Side-chain substitutions in a nanobody against a stress-response A/B barrel protein

The target was a stress-response A/B barrel domain-containing protein from Sodalis.

Target sequence: MIEHNVFWQFRHDASQETIRSVAKALLDMGTHIPSIKRARWYDNLSREQRDKGFHHMIALWFEDRSALEAYLAHPHHQSVSGDILLPALAQGVESLLVFDRQAEDGTDGR

Starting nanobody, numbered sequentially along the chain: EVQLLESGGGEVQPGGSLRLSCAASGFTFSDSAMSWYRQAPGKQREWVSTITPGGTTKYAESVKGRFTISRDNAKNTLYLQMSSLRAEDTAVYYCATVGGLEFTYEIDYIKYWGQGTLVTVKP

Predicted complex (target, then binder):
């Protein structure tokens, strides 16, 4: 299983309401994109002053690399990214960081 | 404390209709995806339907076209309108959620369950 992690820097003037709307739109992709097995939004809890402006992230779980690639190419993902996510980011695609890892079955400390 | 309380179950004839409700508390309902699951006697609990915070819906193939999931965020209430009921729909129906900004259909990731409401479709 593949865990696709995306960390973002929102615009400094983005309200908490705006950020939560973006989170909900991203999580909603799970109803449109069959390859998404699970998605979860996280707030950065670090207080070390080393977050580099990355205060939020999403994790998405996929069965394999092929499922992740289908997600990345999916028209709905491209629409949500272009119309909703990127306009809320501080500097578009330069304000996101992607970290993919191998995960076991998408479970997280049962 | 997260609480989910189902109601609206009962006995119905084949082809009949029922509306299930789930009263939710203890989490931000409007942020959470909400789901219905069911468990027939002697069977595994199975996914029925999910509705996202934004109102997008998805259904198991066995109920598609017959069941409608909906939510009222002002009342913290989830609904399942069931129509064209069949004997195979006889089960205990459960309201379920992860209680946060999360999406899944996978039963193993569900954190919170209601006590269930019984739906019986008579032969």
């Amino acid at each position: 299983m593949i865990e696709h992690n995306v960390f973002w820097q929102f615009r400094h003037d983005a309200s908490q309401e705006t950020i939560r709307s973006v989170a909900k739109a991203l999580l909603d992709m799970g109803t449109h994109i069959p390859s998404i097995k699970r998605a979860r939004w996280y707030d950065n809890l670090s207080r070390e002053q080393r977050d580099k402006g990355f205060h939020h992230m999403i994790a998405l779980w996929f069965e394999d690399r092929s499922a992740l690639e289908a997600y990345l190419a999916h028209p709905h993902h491209q629409s949500v990214s272009g119309d909703i996510l990127l306009p809320a980011l501080a500097q578009g695609v330069e304000s996101l960081l992607v970290f993919d890892r191998q995960a076991e079955d998408g479970t997280d400390g049962r | 404390e997260v609480q989910l309380l189902e109601s609206g179950g009962g006995e119905v004839q084949p082809g009949g209709s029922l509306r299930l409700s789930c009263a939710a508390s203890g989490f931000t309902f409007s942020d959470s995806a909400m789901s219905w699951y069911r468990q027939a006697p002697g069977k595994q609990r199975e996914w029925v339907s999910t509705i996202t915070p934004g109102g997008t819906t998805k259904y198991a193939e066995s109920v598609k076209g017959r069941f409608t999931i909906s939510r009222d965020n002002a009342k913290n209430t989830l609904y399942l309108q069931m129509s064209s009921l069949r004997a195979e729909d006889t089960a205990v129906y459960y309201c379920a959620t992860v209680g946060g900004l999360e999406f899944t259909y996978e039963i193993d990731y569900i954190k919170y369950w209601g006590q269930g409401t019984l739906v019986t479709v008579k032969p």

All structures and binding outcomes described here were computed rather than measured.

The first trial, Tyr109Ser, replaced a ring in the binder's CDR3 loop that lay against target Arg38 and Gly106. Predicted binding went down relative to the starting design. The variant could not be placed reliably, but serine was probably too small to cover the same surface.

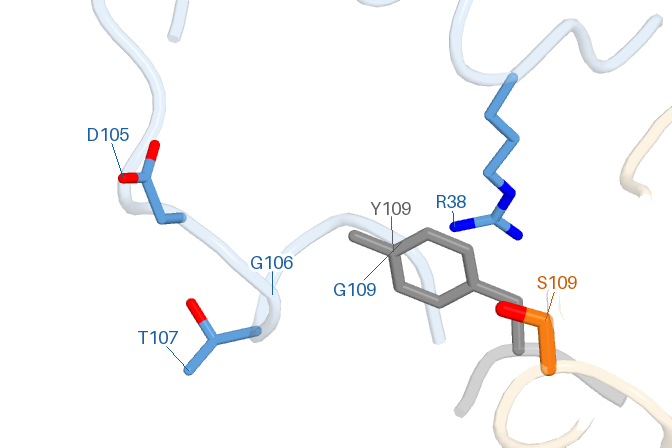
Tyr109Ser near target Arg38 and Gly106, with the old side chain gray, the new one orange and target residues blue. Dashes in these pictures mark polar contacts in a single prediction; the text goes by what most predictions agree on, which may be fewer bonds.

Leu101Ser changed a CDR3 residue that nestled against target Arg20, Leu27 and Trp41 and hydrogen-bonded to Trp41, backbone to backbone. A large predicted impairment followed. No dependable structure emerged; a small polar side chain presumably could not replace leucine's hydrophobic packing.

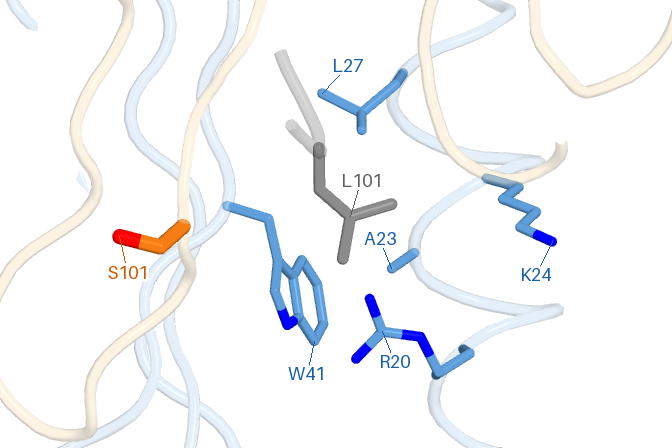
Leu101Ser laid onto the earlier pose, with target Arg20, Leu27 and Trp41.

In CDR1, Ser30Arg altered a residue whose backbone hydrogen-bonded to target Lys24. The variant was dropped as a weaker predicted binder. The arginine brought a positive charge close to Lys24, suggesting repulsion, and binder Tyr105 lost its hydrogen bond to the backbone of target Gly30.

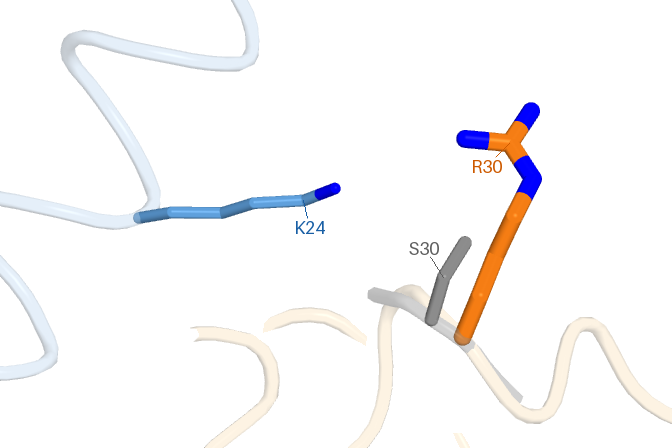
Ser30Arg beside target Lys24.

Glu102Arg reversed the charge of a CDR3 residue that formed salt bridges with target Arg38 and Arg40 and rested against the latter. This binder was computed to bind far more weakly than the running best. Its placement was uncertain, but repulsion from the two target arginines was a likely cause.

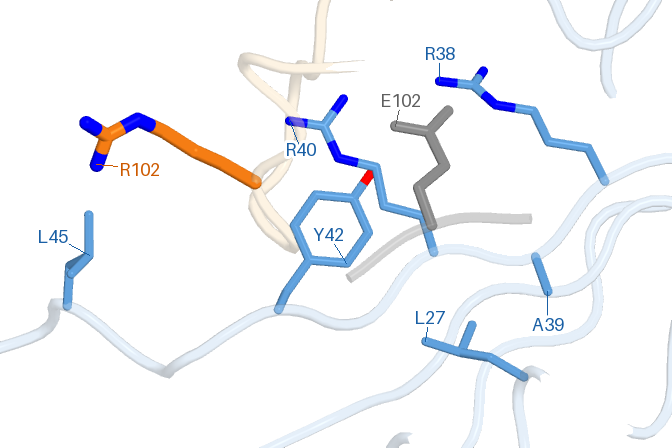
Glu102Arg laid onto the earlier pose, with target Arg38 and Arg40.

Glu102Gln exchanged the same salt-bridging glutamate for a neutral amide. The variant was expected to lose much of its affinity. Its contacts were unresolved, but because glutamine nearly matches glutamate in shape, the result pointed to a need for the negative charge itself.

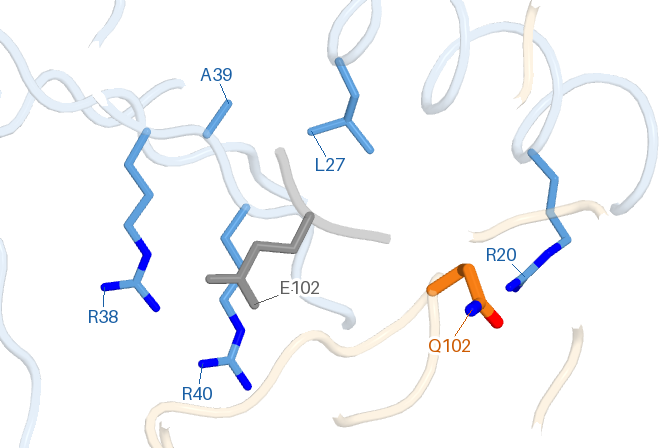
Glu102Gln overlaid on the earlier pose, with target Arg38 and Arg40.

Lys111Trp removed a positive charge in CDR3 that sat close to target Arg40. With it, the binder ranked below the running best in predicted binding. No reliable pose explained why; the bulky ring may have cost more than any relief from repulsion gained.

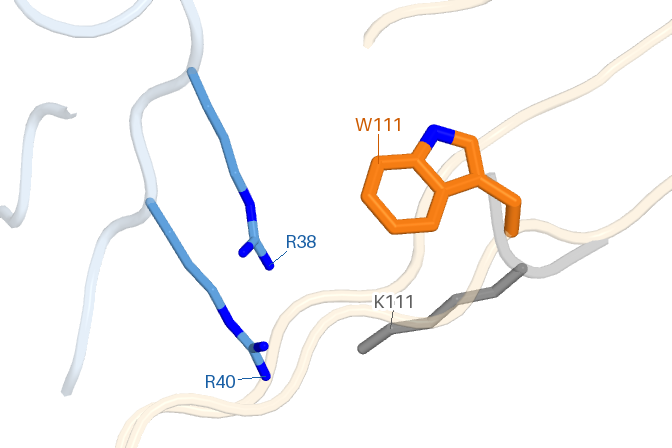
Lys111Trp laid onto the earlier pose, with target Arg38 and Arg40.

Phe103Gly removed a CDR3 ring that covered target Gly30 and Thr31, at a position that shared a backbone hydrogen bond with target Ala39. Predicted binding fell sharply. The complex could not be modelled with confidence, but glycine probably both forfeited the packing and loosened the backbone.

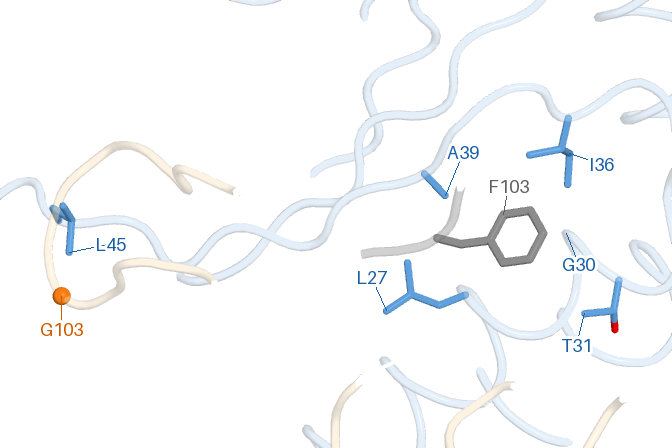
Phe103Gly overlaid on the earlier pose, with target Gly30, Thr31 and Ala39.

The binder was next changed by Asp108Trp, at a CDR3 residue that only grazed target Arg110. The computed consequence was a severe impairment. No trustworthy pose resulted, and so slight an original contact did not explain the loss. The aspartate may have supported the loop's shape.

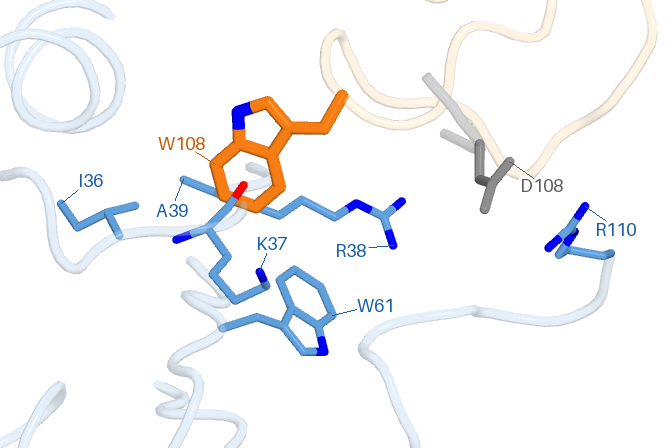
Asp108Trp laid onto the earlier pose, with target Lys37, Arg38 and Arg110.

Phe103Trp enlarged the ring lying on target Gly30 and Thr31. The variant brought no clear predicted gain or loss and was not kept. Tryptophan preserved that packing and the backbone bond to target Ala39 and also reached target Ile36, while binder Tyr105 lost its hydrogen bond to Gly30. The site apparently accepted either aromatic ring.

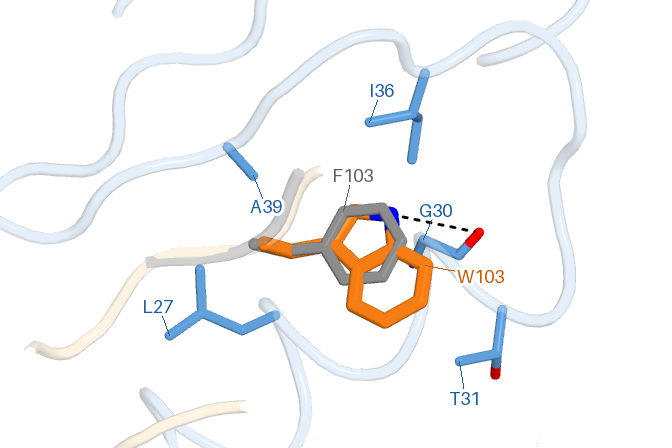
Phe103Trp with target Gly30, Thr31, Ile36 and Ala39.

Glu102Gly deleted the side chain that paired with target Arg38 and Arg40. On evaluation, predicted binding was far weaker than that of the running best. Although the pose was uncertain, the result agreed with the arginine and glutamine variants, which also lacked the carboxylate.

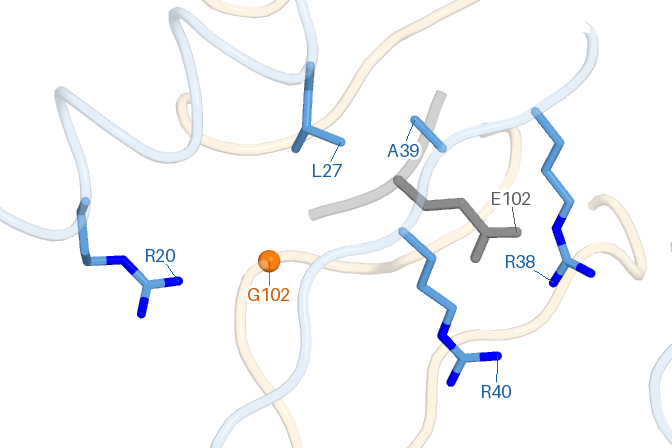
Glu102Gly overlaid on the earlier pose, with target Arg38 and Arg40.

Glu106Tyr replaced another CDR3 glutamate, the salt-bridge partner of target Lys37. The variant was expected to lose affinity. The tyrosine's contacts could not be established, but the missing charge pair was a plausible cause.

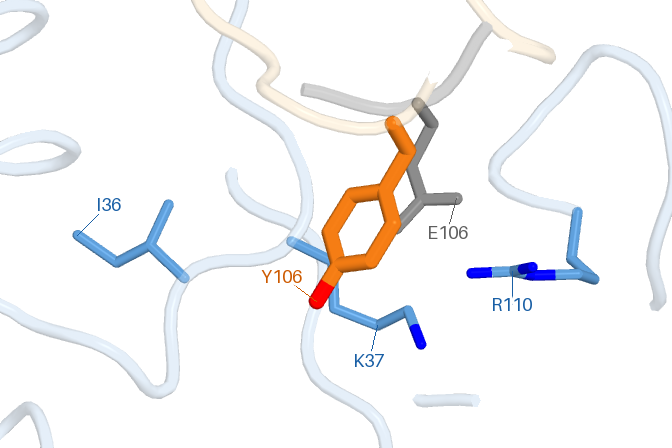
Glu106Tyr with target Ile36, Lys37 and Arg110.

In CDR2, Lys58Tyr changed a residue that just brushed target Thr31. The prediction ranked this binder far below the running best. It gave no dependable pose, and the faint original contact left the size of the loss unexplained.

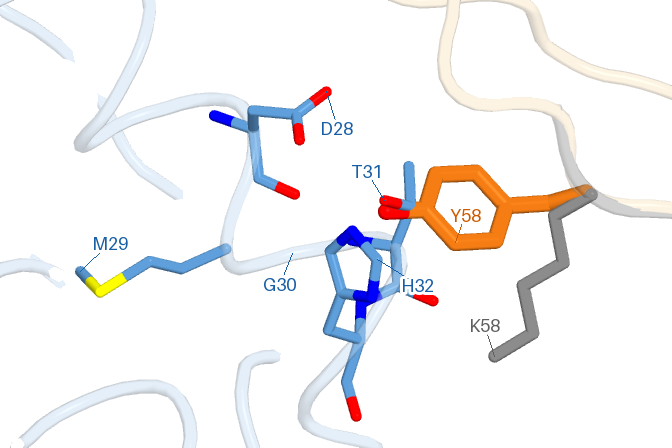
Lys58Tyr laid onto the earlier pose, with target Asp28, Thr31 and His32.

Thr56Ser removed a methyl group from a CDR2 residue that hydrogen-bonded to target Asp28 and leaned on Thr31. Predicted binding went up, and the variant replaced the starting design as the running best. Serine kept both contacts and added a hydrogen bond to target His32, perhaps because the unbranched side chain could orient its hydroxyl more freely.

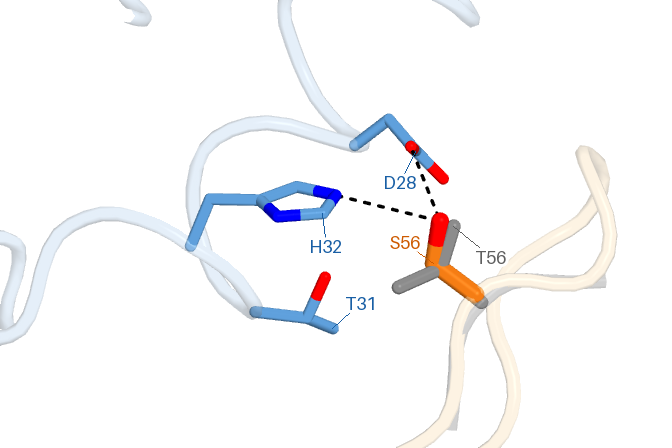
Thr56Ser with target Asp28, Thr31 and His32.

With Ser56 in place, the binder was again changed by Phe103Gly, removing the ring that still covered target Gly30 and Thr31. A large predicted impairment followed. The variant again could not be placed reliably, and the gain in CDR2 evidently did not compensate for the missing ring.

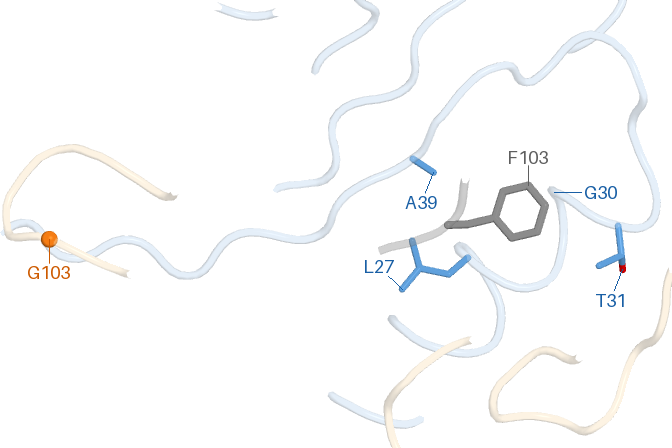
Phe103Gly laid onto the pose of the Ser56 design, with target Gly30, Thr31 and Ala39.

Gly54Asn added a side chain to a CDR2 position in marginal contact with target Asp28. The variant was a better predicted binder and was kept, together with Ser56. Asparagine lightly touched target Lys24, Ala25 and Asp28. A polar amide may have suited this charged stretch of helix, though such faint contacts did not establish the cause.

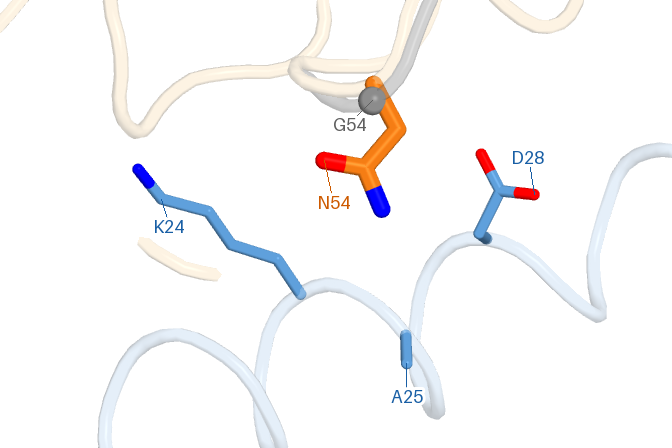
Gly54Asn with target Lys24, Ala25 and Asp28.

Tyr105Ile replaced a CDR3 residue that by this stage only skimmed target Lys37. This binder was computed to bind more strongly than the running best and took its place. Isoleucine made the same slight contact, and binder Ser56 lost its hydrogen bond to target His32, so the contacts did not explain the gain. The branched side chain may have favored a suitable loop conformation.

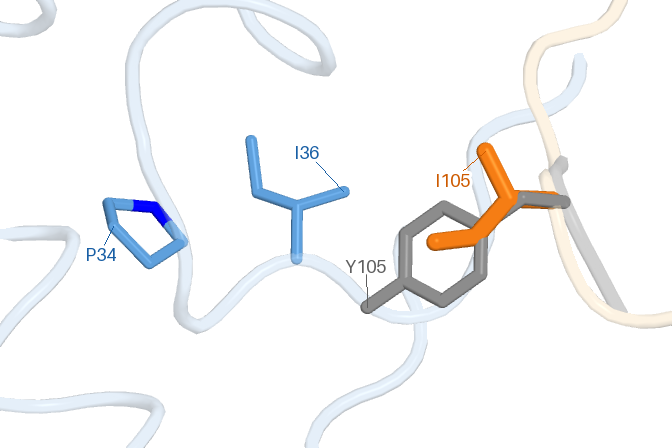
Tyr105Ile with target Pro34 and Ile36.

Phe103Trp was then tried in the binder carrying Asn54, Ser56 and Ile105, where phenylalanine still lay on target Gly30 and Thr31. The variant was expected to keep about the affinity of the running best and was not carried forward. Tryptophan retained the packing and the backbone bond to target Ala39 and added contacts with target Leu27 and Ile36, suggesting that surface beyond phenylalanine's offered little net benefit.

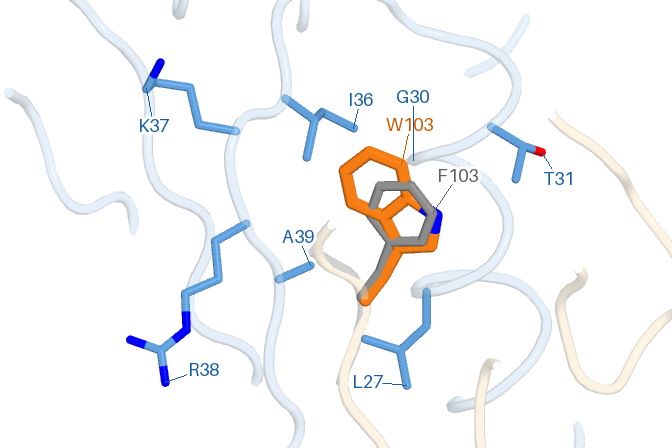
Phe103Trp with target Leu27, Gly30, Thr31, Ile36 and Ala39.

The best design overall combined Thr56Ser, Gly54Asn and Tyr105Ile, and ranked far above the start in predicted binding, with a confidently modelled interface.

Final sequence: EVQLLESGGGEVQPGGSLRLSCAASGFTFSDSAMSWYRQAPGKQREWVSTITPNGSTKYAESVKGRFTISRDNAKNTLYLQMSSLRAEDTAVYYCATVGGLEFTIEIDYIKYWGQGTLVTVKP

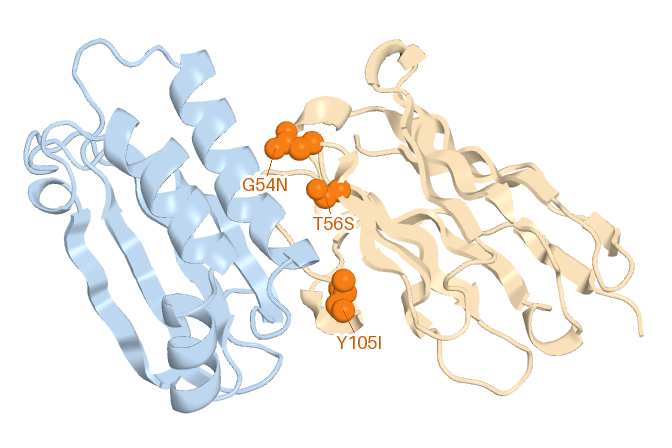
The final complex, with the target pale blue, the binder pale orange and the side chains of binder Asn54, Ser56 and Ile105 as orange spheres.

The predictions favored a binder whose CDR3 paired its backbone with the target strand at Ala39 and Trp41. Three neighboring binder positions carried this interface: a hydrophobic leucine at 101, a negatively charged glutamate at 102 facing target Arg38 and Arg40, and an aromatic ring at 103 over target Gly30 and Thr31. Binder Glu106, paired with target Lys37, and binder Tyr109, against target Arg38, gave further support. Along the target helix near Asp28, the predictions favored small polar residues in CDR2, serine at 56 and asparagine at 54, and in CDR3 they preferred isoleucine to tyrosine at 105.

They disfavored stripping the large side chain from binder position 101, 103 or 109, removing the negative charge at 102 or 106, and placing arginine at 30 beside target Lys24. They also disfavored bulky aromatics in place of binder Lys58, Asp108 or Lys111, even though those residues had made little favorable contact in the starting model.